Student: The target is bacterial gluconokinase: MKMPNIVVMGVAGCGKSSLGEALSETLGATFIEGDAFHPAENIARMSAGIPLTDADRASWLGVLAARLASGRAGGERMVLACSALKRRYRDALREGDPGLLFVHLSGSRNLIAERMAARSAHFMPQSLIDSQFRDLEALQPDEQAIVCDIQQPLASLRDRVLEQLHSK

The starting minibinder is: SAMLRMFQLLMKLFRMAGSGSDMSASLERDKDGKFVFTMEVADPAVSNNPEFQRAKAELQRLLTKQKDAKAVERMFEQFYLMIQ

Backbone model:
């Protein structure tokens, strides 16, 4: 059975790219940084300090879904880092690859805030952290997913995902 | 626009630095209220790369010209949300 392509998801600061890169290296997969795929209009909006709307995110998620579909057609193994906080965002990605495994890097608000402060001298405002947690819709029982606790070291998180993949 | 160019330079810098914990970045204001961007990357293949240093210098040059501090702060907030 083919191993599923992976989306590493979670709120800002949870370590999506770090785990995604570690998984892709171990699996020999292509790592896809989701934020590199924003349409130019989204980049312009964010550069003006304006938050993206749901419509803006839909166009970005459409680009990512197309990238996943193209990679699947070419037999490419892929690991994508994308916040994917809402069910409809995850559904949009599944249009490109219905077999995606979502790995949710889960952590408390305080732990996330702590980690962001430790990695950067520039604080993310508390209201932005709060809005991320408000947007986060729990993975539903019908979604192919793993929830990981970010209190665990990166290597432990990677190994847990790998164990789940091999036990299928 | 200058804001778009700065955002694009931030994207370039963080892409070159990678996702590891071996880097730090900050945006602060000096005594005169001017923005100072600093970015330290431990990997010498990145920190010694002339393209990285040129992008960092150009970002600082553009930041020095900015008069609307709130616009700059809002742009950095959106960037930070995007890359996390």
């Amino acid at each position: 059975m083919k191993m599923p392509n992976i989306v590493v998801m979670g709120v800002a600061g949870c370590g999506k790219s770090s785990l995604g890169e570690a998984l892709s290296e171990t699996l020999g997969a292509t790592f896809i940084e989701g934020d590199a795929f924003h349409p130019a209009e989204n980049i312009a909006r964010m550069s003006a300090g304006i938050p993206l709307t749901d419509a803006d995110r839909a166009s970005w998620l459409g680009v990512l879904a197309a990238r996943l579909a193209s990679g699947r057609a070419g037999g490419e193994r892929m690991v994508l880092a994308c916040s994917a906080l809402k069910r409809r965002y995850r559904d949009a990605l599944r249009e490109g690859d219905p077999g995606l495994l979502f790995v949710h890097l889960s952590g408390s608000r305080n732990l996330i805030a702590e980690r962001m402060a430790a990695r950067s001298a520039h604080f993310m405002p508390q209201s932005l952290i709060d809005s991320q947690f408000r947007d986060l819709e729990a993975l539903q029982p019908d979604e192919q997913a793993i929830v990981c606790d970010i209190q665990q070291p990166l290597a432990s998180l990677r190994d847990r995902v790998l164990e789940q993949l091999h036990s299928k | 626009s200058a804001m778009l160019r700065m955002f694009q330079l931030l994207m370039k810098l963080f892409r070159m630095a990678g996702s590891g914990s071996d880097m730090s970045a900050s945006l602060e204001r000096d005594k005169d209220g001017k923005f100072v961007f600093t970015m330290e990357v431990a990997d010498p293949a990145v920190s010694n790369n002339p393209e990285f240093q040129r992008a960092k210098a150009e970002l600082q040059r553009l930041l020095t010209k900015q008069k609307d501090a709130k616009a700059v702060e809002r742009m950095f907030e959106q960037f930070y949300l995007m890359i996390q």

All structures and outcomes here are computed, so they are unverified predictions rather than measurements.

Is this binder improved by M3Q+M11F+Q78R?

Tutor: It appears not; predicted binding worsens sharply. Binder Met11 rested on target Ile43, and binder Gln78 on target Met46, Gly49, Ile50 and Pro51. The variant cannot be placed reliably, so its contacts offer no explanation.

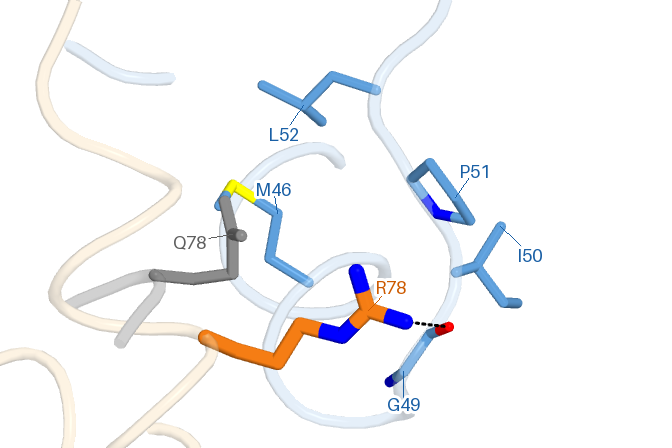
Q78R beside target Met46 and Gly49 through Leu52, with the old side chain gray, the new one orange and target residues blue. In every panel, a dashed line is a polar contact in that particular model; the description keeps to bonds found in a majority of the models.

Student: Is binding better after F14Y+Q84S, or not?

Tutor: Better, the predictions say, so both mutations stay. The binder's terminal Ser84 keeps glutamine's contact with target Ala12 and backbone hydrogen bond to Lys16, and adds Met116. A small side chain may fit more easily here. Position 14 makes no lasting contact before or after, though neither mutation is tested alone.

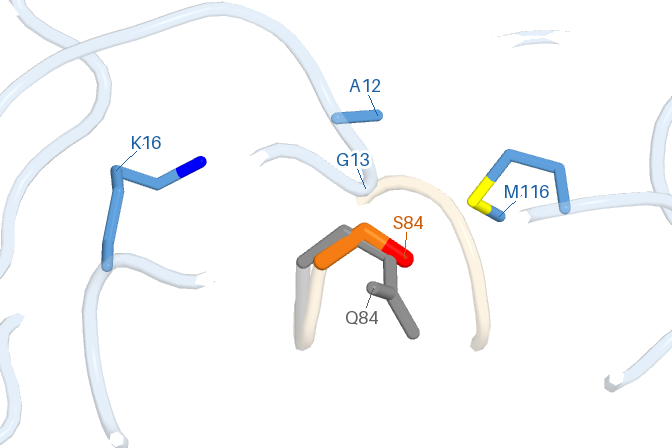
Q84S beside target Ala12, Gly13, Lys16 and Met116.

Student: Does E77K+Q78A make this a better binder?

Tutor: No, a much worse one, as modelled. In the binder's fourth helix, Lys77 gives up glutamate's packing on target Pro125 and Leu128, while Ala78 no longer reaches target Ile50 and Pro51. Either loss could matter.

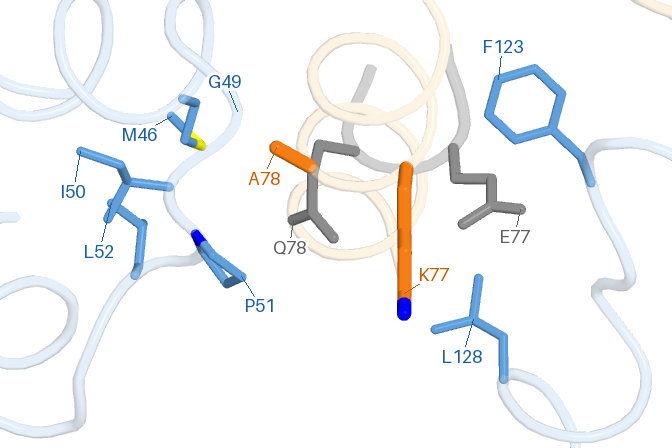
Q78A and E77K beside target Met46, Gly49 through Leu52, Phe123 and Leu128.

Student: Where does M11R+S21A+S24T stand against the best design so far?

Tutor: Ahead in predicted binding, and all three are carried forward. Binder Arg11 trades methionine's packing on target Ile43 for light contact with Asp35, Ala36 and Ile43; its positive charge may suit the aspartate. Binder Thr24 now grazes target Ala118 and Arg119, and Ala21 makes no consistent contact.

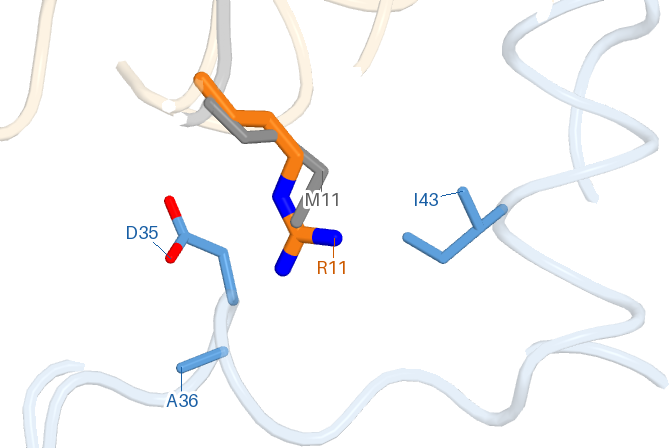
M11R beside target Asp35, Ala36 and Ile43.

Student: Does L81K+I83M impair binding?

Tutor: Yes, binding is predicted to suffer. Binder Leu81 lay against target Met124 and Gln132, whereas lysine shifts to Leu128, perhaps because charge suits this largely nonpolar patch poorly. Position 83 remains peripheral, and binder Tyr80 loses target Met116 and Met124.

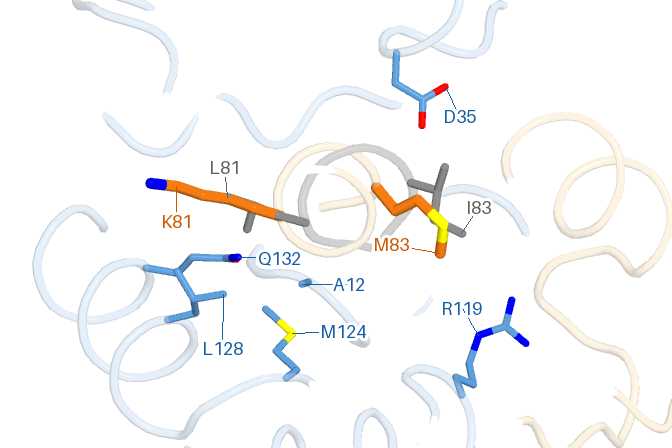
L81K and I83M beside target Ala12, Asp35, Arg119, Met124, Leu128 and Gln132.

Student: What does F7L+R11Q do to affinity?

Tutor: It greatly lowers the predicted affinity. In the binder's first helix, Phe7 spans target Ile43, Met46 and Ser47, but the smaller leucine misses Ile43. Gln11 also removes the positive charge near target Asp35, so both may contribute.

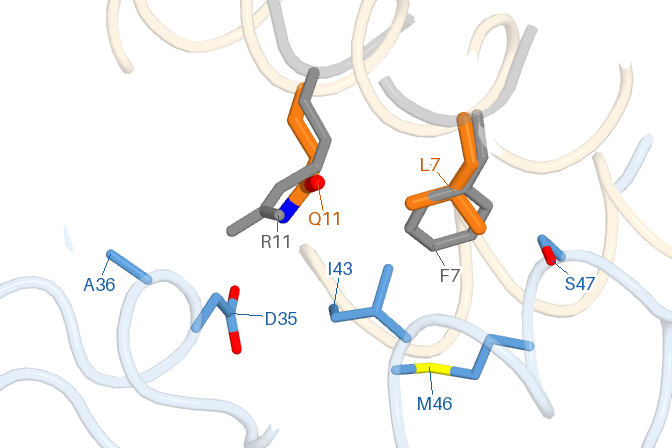
F7L and R11Q beside target Asp35, Ala36, Ile43, Met46 and Ser47.

Student: Is the binder improved by L27V+E77R+Q78K?

Tutor: It appears not; modelled binding falls steeply. All three positions keep their partners, including target Phe123 for binder Val27, so their contacts don't explain it. Elsewhere, binder Ala25 loses its backbone hydrogen bond to target Arg119. The added positive charge may be unwelcome.

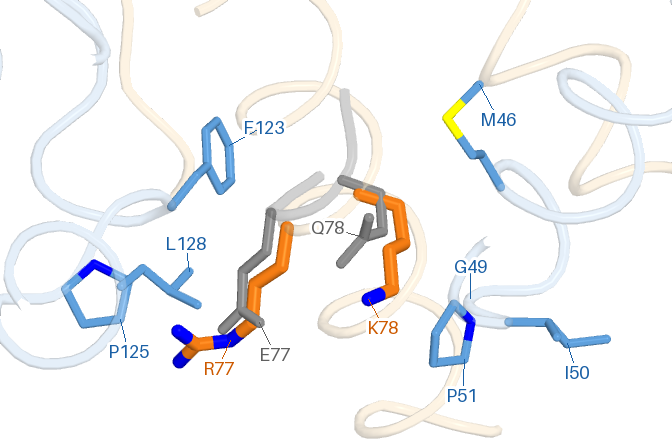
Q78K and E77R beside target Met46, Gly49 through Pro51, Phe123, Pro125 and Leu128.

Student: Is binding better after L4Q+F7W+S84D, or not?

Tutor: It's predicted to be worse. Binder Gln4 loosens leucine's contact with target Ser47, and Trp7 loses target Ile43. Binder Asp84 hydrogen-bonds to the backbone of target Lys16 and Ser17, and Arg11 gains a salt bridge with target Asp35, but these apparently don't compensate.

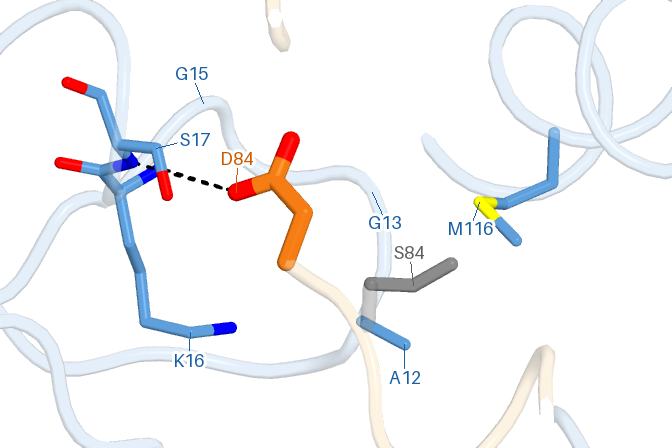
S84D beside target Ala12, Gly13, Gly15, Lys16, Ser17 and Met116.

Student: Does R74T+M75W+S84Q make it a better binder?

Tutor: No, the predictions make it far worse. Binder Thr74 only brushes target Gly49, where arginine packed, while Trp75 keeps methionine's contact with target Ser47. Binder Gln84 loses the backbone hydrogen bonds to target Gly13 and Lys16. Glutamine did bond to Lys16 in the starting design, so its fit probably depends on its surroundings.

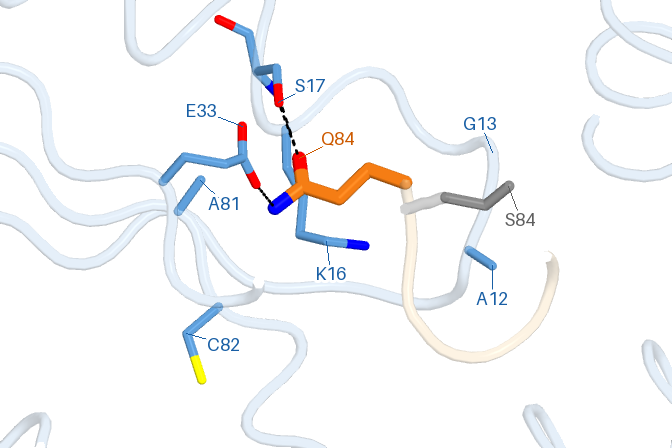
S84Q beside target residues including Ala12, Gly13, Lys16 and Ser17.

Student: Where does S19P+Q53K+F79L stand against the best design so far?

Tutor: Ahead, by prediction, so all three are kept. Binder Pro19 still touches target Ser17 and replaces serine's hydrogen bond to Glu21 with packing, possibly stiffening the binder's loop. Binder Lys53 and Leu79 stay off the interface. Meanwhile, binder Tyr14 gains a hydrogen bond to target Ser120 and packing on Phe123, and binder Ala21's backbone bonds to target Arg119.

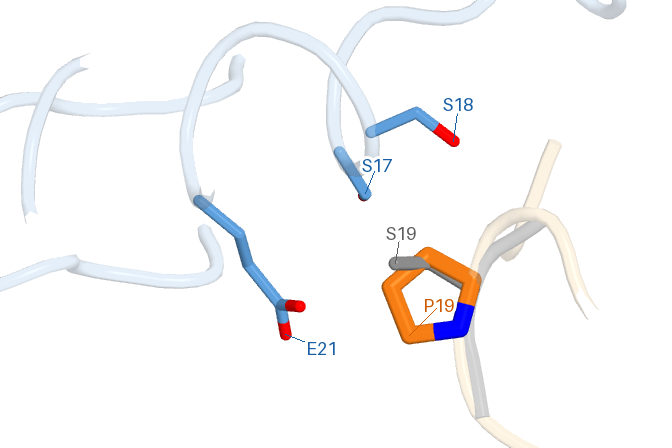
S19P beside target Ser17, Ser18 and Glu21.

Student: Does Q8L+R11M+R29Q impair binding?

Tutor: Yes, in the predictions. Binder Arg11 had come to hydrogen-bond with the backbone of target Asp35; methionine cannot, and returns to target Ile43. Binder positions 8 and 29 make little or no contact either way, which points tentatively to position 11.

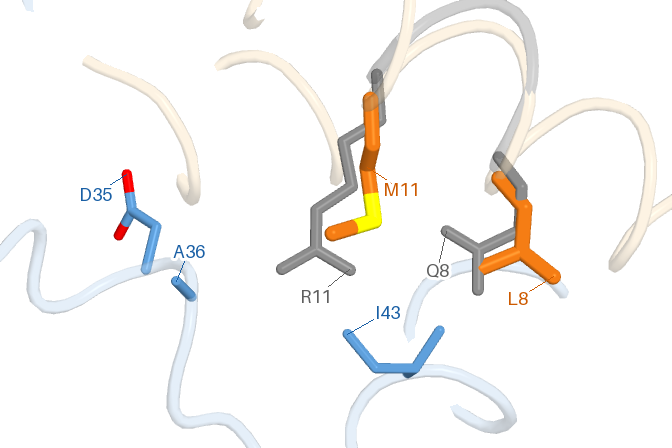
R11M and Q8L beside target Asp35, Ala36 and Ile43.

Student: What does L27M+Q78R do to affinity?

Tutor: It lowers the computed affinity. Binder Met27 loses leucine's packing on target Phe123, and binder Tyr14 also leaves that ring. Binder Arg78 keeps glutamine's partners, so any cost there isn't evident from its contacts.

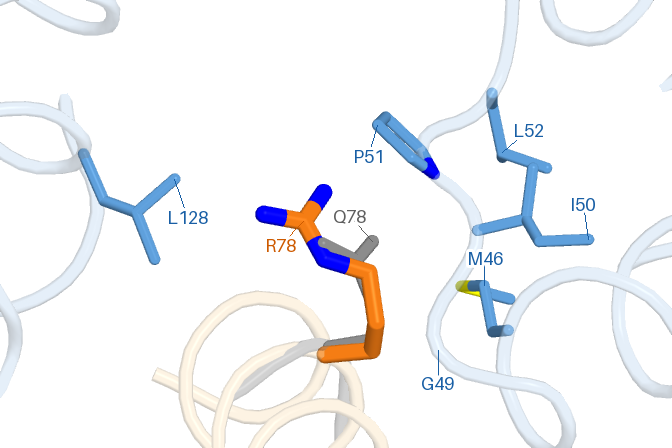
Q78R beside target Met46, Gly49 through Leu52, and Leu128.

Student: Is the binder improved by M23I+A25Y+F76W?

Tutor: It appears not; predicted binding drops heavily. On the binder's first strand, Ile23 weakens methionine's contact with target Arg119, while Tyr25 preserves the backbone bonds to target Arg119 and Ala121. Binder Trp76 loses phenylalanine's contact with target Phe123, as does Tyr14. The extra bulk may disrupt the pocket around that ring.

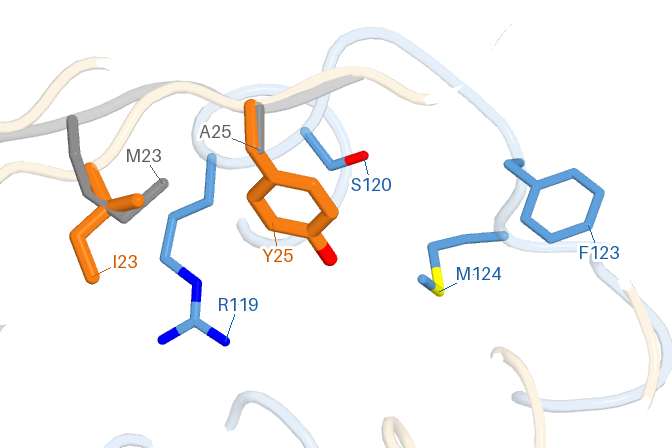
A25Y and M23I beside target Arg119, Ser120, Phe123 and Met124.

Student: Is binding better after R11H+M23I+T24I, or not?

Tutor: Worse, as modelled. Binder His11 loses the hydrogen bond to target Asp35, Ile23 again only skims target Arg119, and Ile24 grazes just target Ala118. Histidine and isoleucine may lack the reach of arginine and methionine.

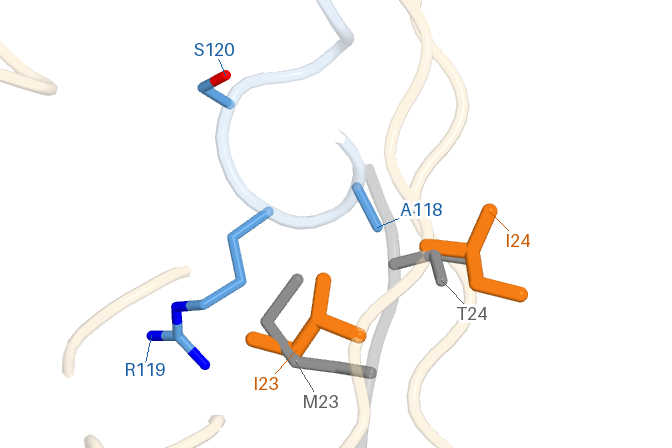
M23I and T24I beside target Ala118, Arg119 and Ser120.

Student: Does F7Y+Q78R make it a better binder?

Tutor: No, it is predicted to be much worse. Binder Phe7 and Gln78 both pack on target Met46, and changing them together leaves no trustworthy arrangement to interpret. An added hydroxyl and charge might strain this shared patch.

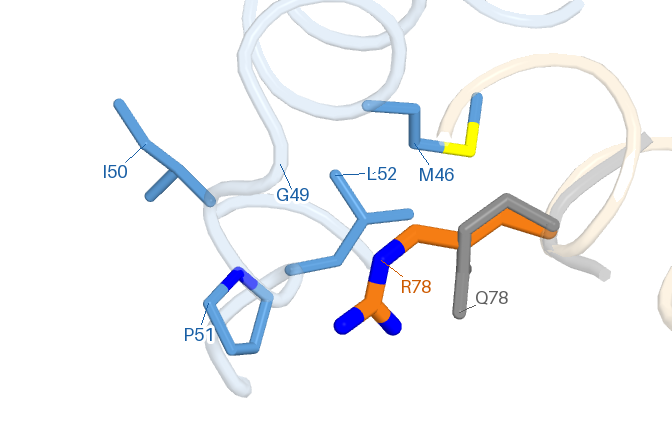
Q78R beside target Met46 and Gly49 through Leu52.

Student: Where does A25R+Y80W stand against the best design so far?

Tutor: Behind it in predicted binding. Binder Arg25 brings positive charge close to target Arg119, likely causing repulsion, and loses the backbone bonds to Arg119 and Ala121. Binder Trp80 still packs on target Met116 and Met124, but loses Ser120, Phe123 and tyrosine's hydrogen bond to the Met116 backbone.

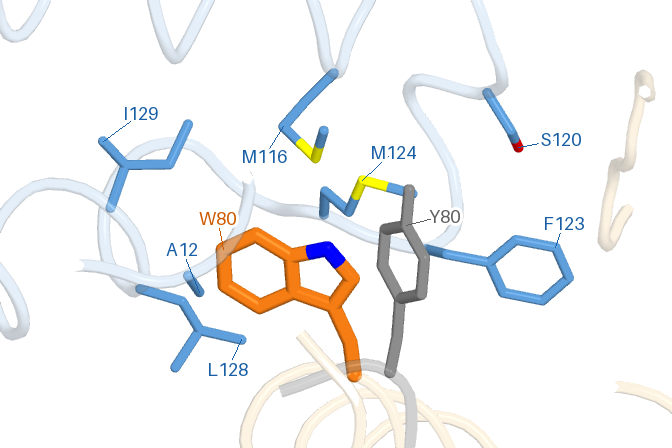
Y80W beside target residues including Met116, Ser120, Phe123 and Met124.

Student: Does R11M+N49D impair binding?

Tutor: Yes, modelled binding weakens. Binder Met11 again trades the hydrogen bond to target Asp35 for packing on Ile43, and binder Tyr14 loses target Ser120 and Phe123. Binder position 49 stays off the interface, which strengthens the case for Arg11 without isolating it.

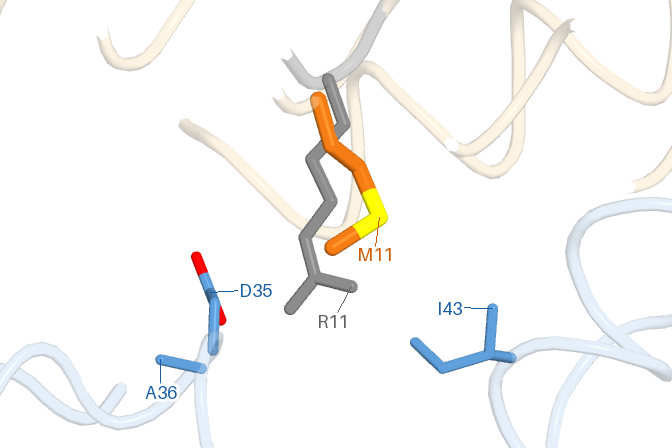
R11M beside target Asp35, Ala36 and Ile43.

Student: Which design is best overall?

Tutor: The one from the S19P+Q53K+F79L round, which also carries F14Y+Q84S and M11R+S21A+S24T. It is predicted to bind far better than the starting design: SAMLRMFQLLRKLYRMAGPGADMTASLERDKDGKFVFTMEVADPAVSNNPEFKRAKAELQRLLTKQKDAKAVERMFEQLYLMIS

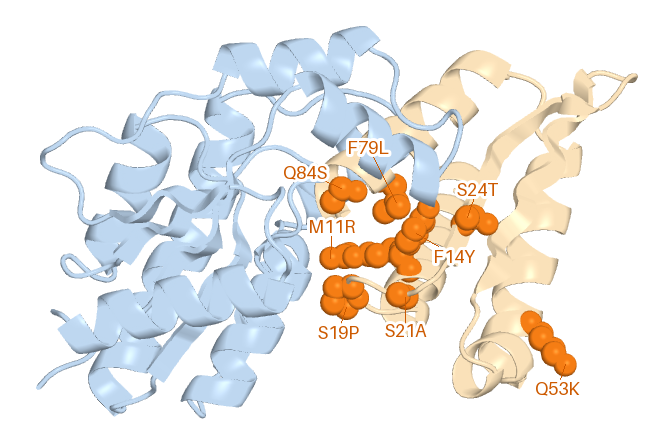
The final complex, with the target pale blue, the binder pale orange and side chains that differ from the start as orange spheres.

Student: What does this target want from a binder?

Tutor: Mutations came in groups, so individual preferences are inferences. Around target Met46, the predictions favor binder Phe7 for its broad nonpolar ring and Gln78 for its neutral reach, with Arg11 hydrogen-bonding to target Asp35 nearby.

They favor enclosing target Phe123 with hydrophobic and aromatic side chains: binder Tyr14, Leu27, Phe37, Phe76 and Tyr80, with both tyrosines adding hydrogen bonds. Binder Glu77 and Leu81 cover the neighboring stretch from target Met124 to Gln132.

Along target Arg119 to Ala121, they favor flexible binder Met23 and small Ala25, whose backbone pairs with the target's. Compact Pro19 and Ser84 suit the target region from Ala12 to Glu21.

They disfavor designs with positive charge at binder positions 25, 77, 78 or 81, tryptophan at 76 or 80, or replacements for Phe7, Arg11 or Gln78.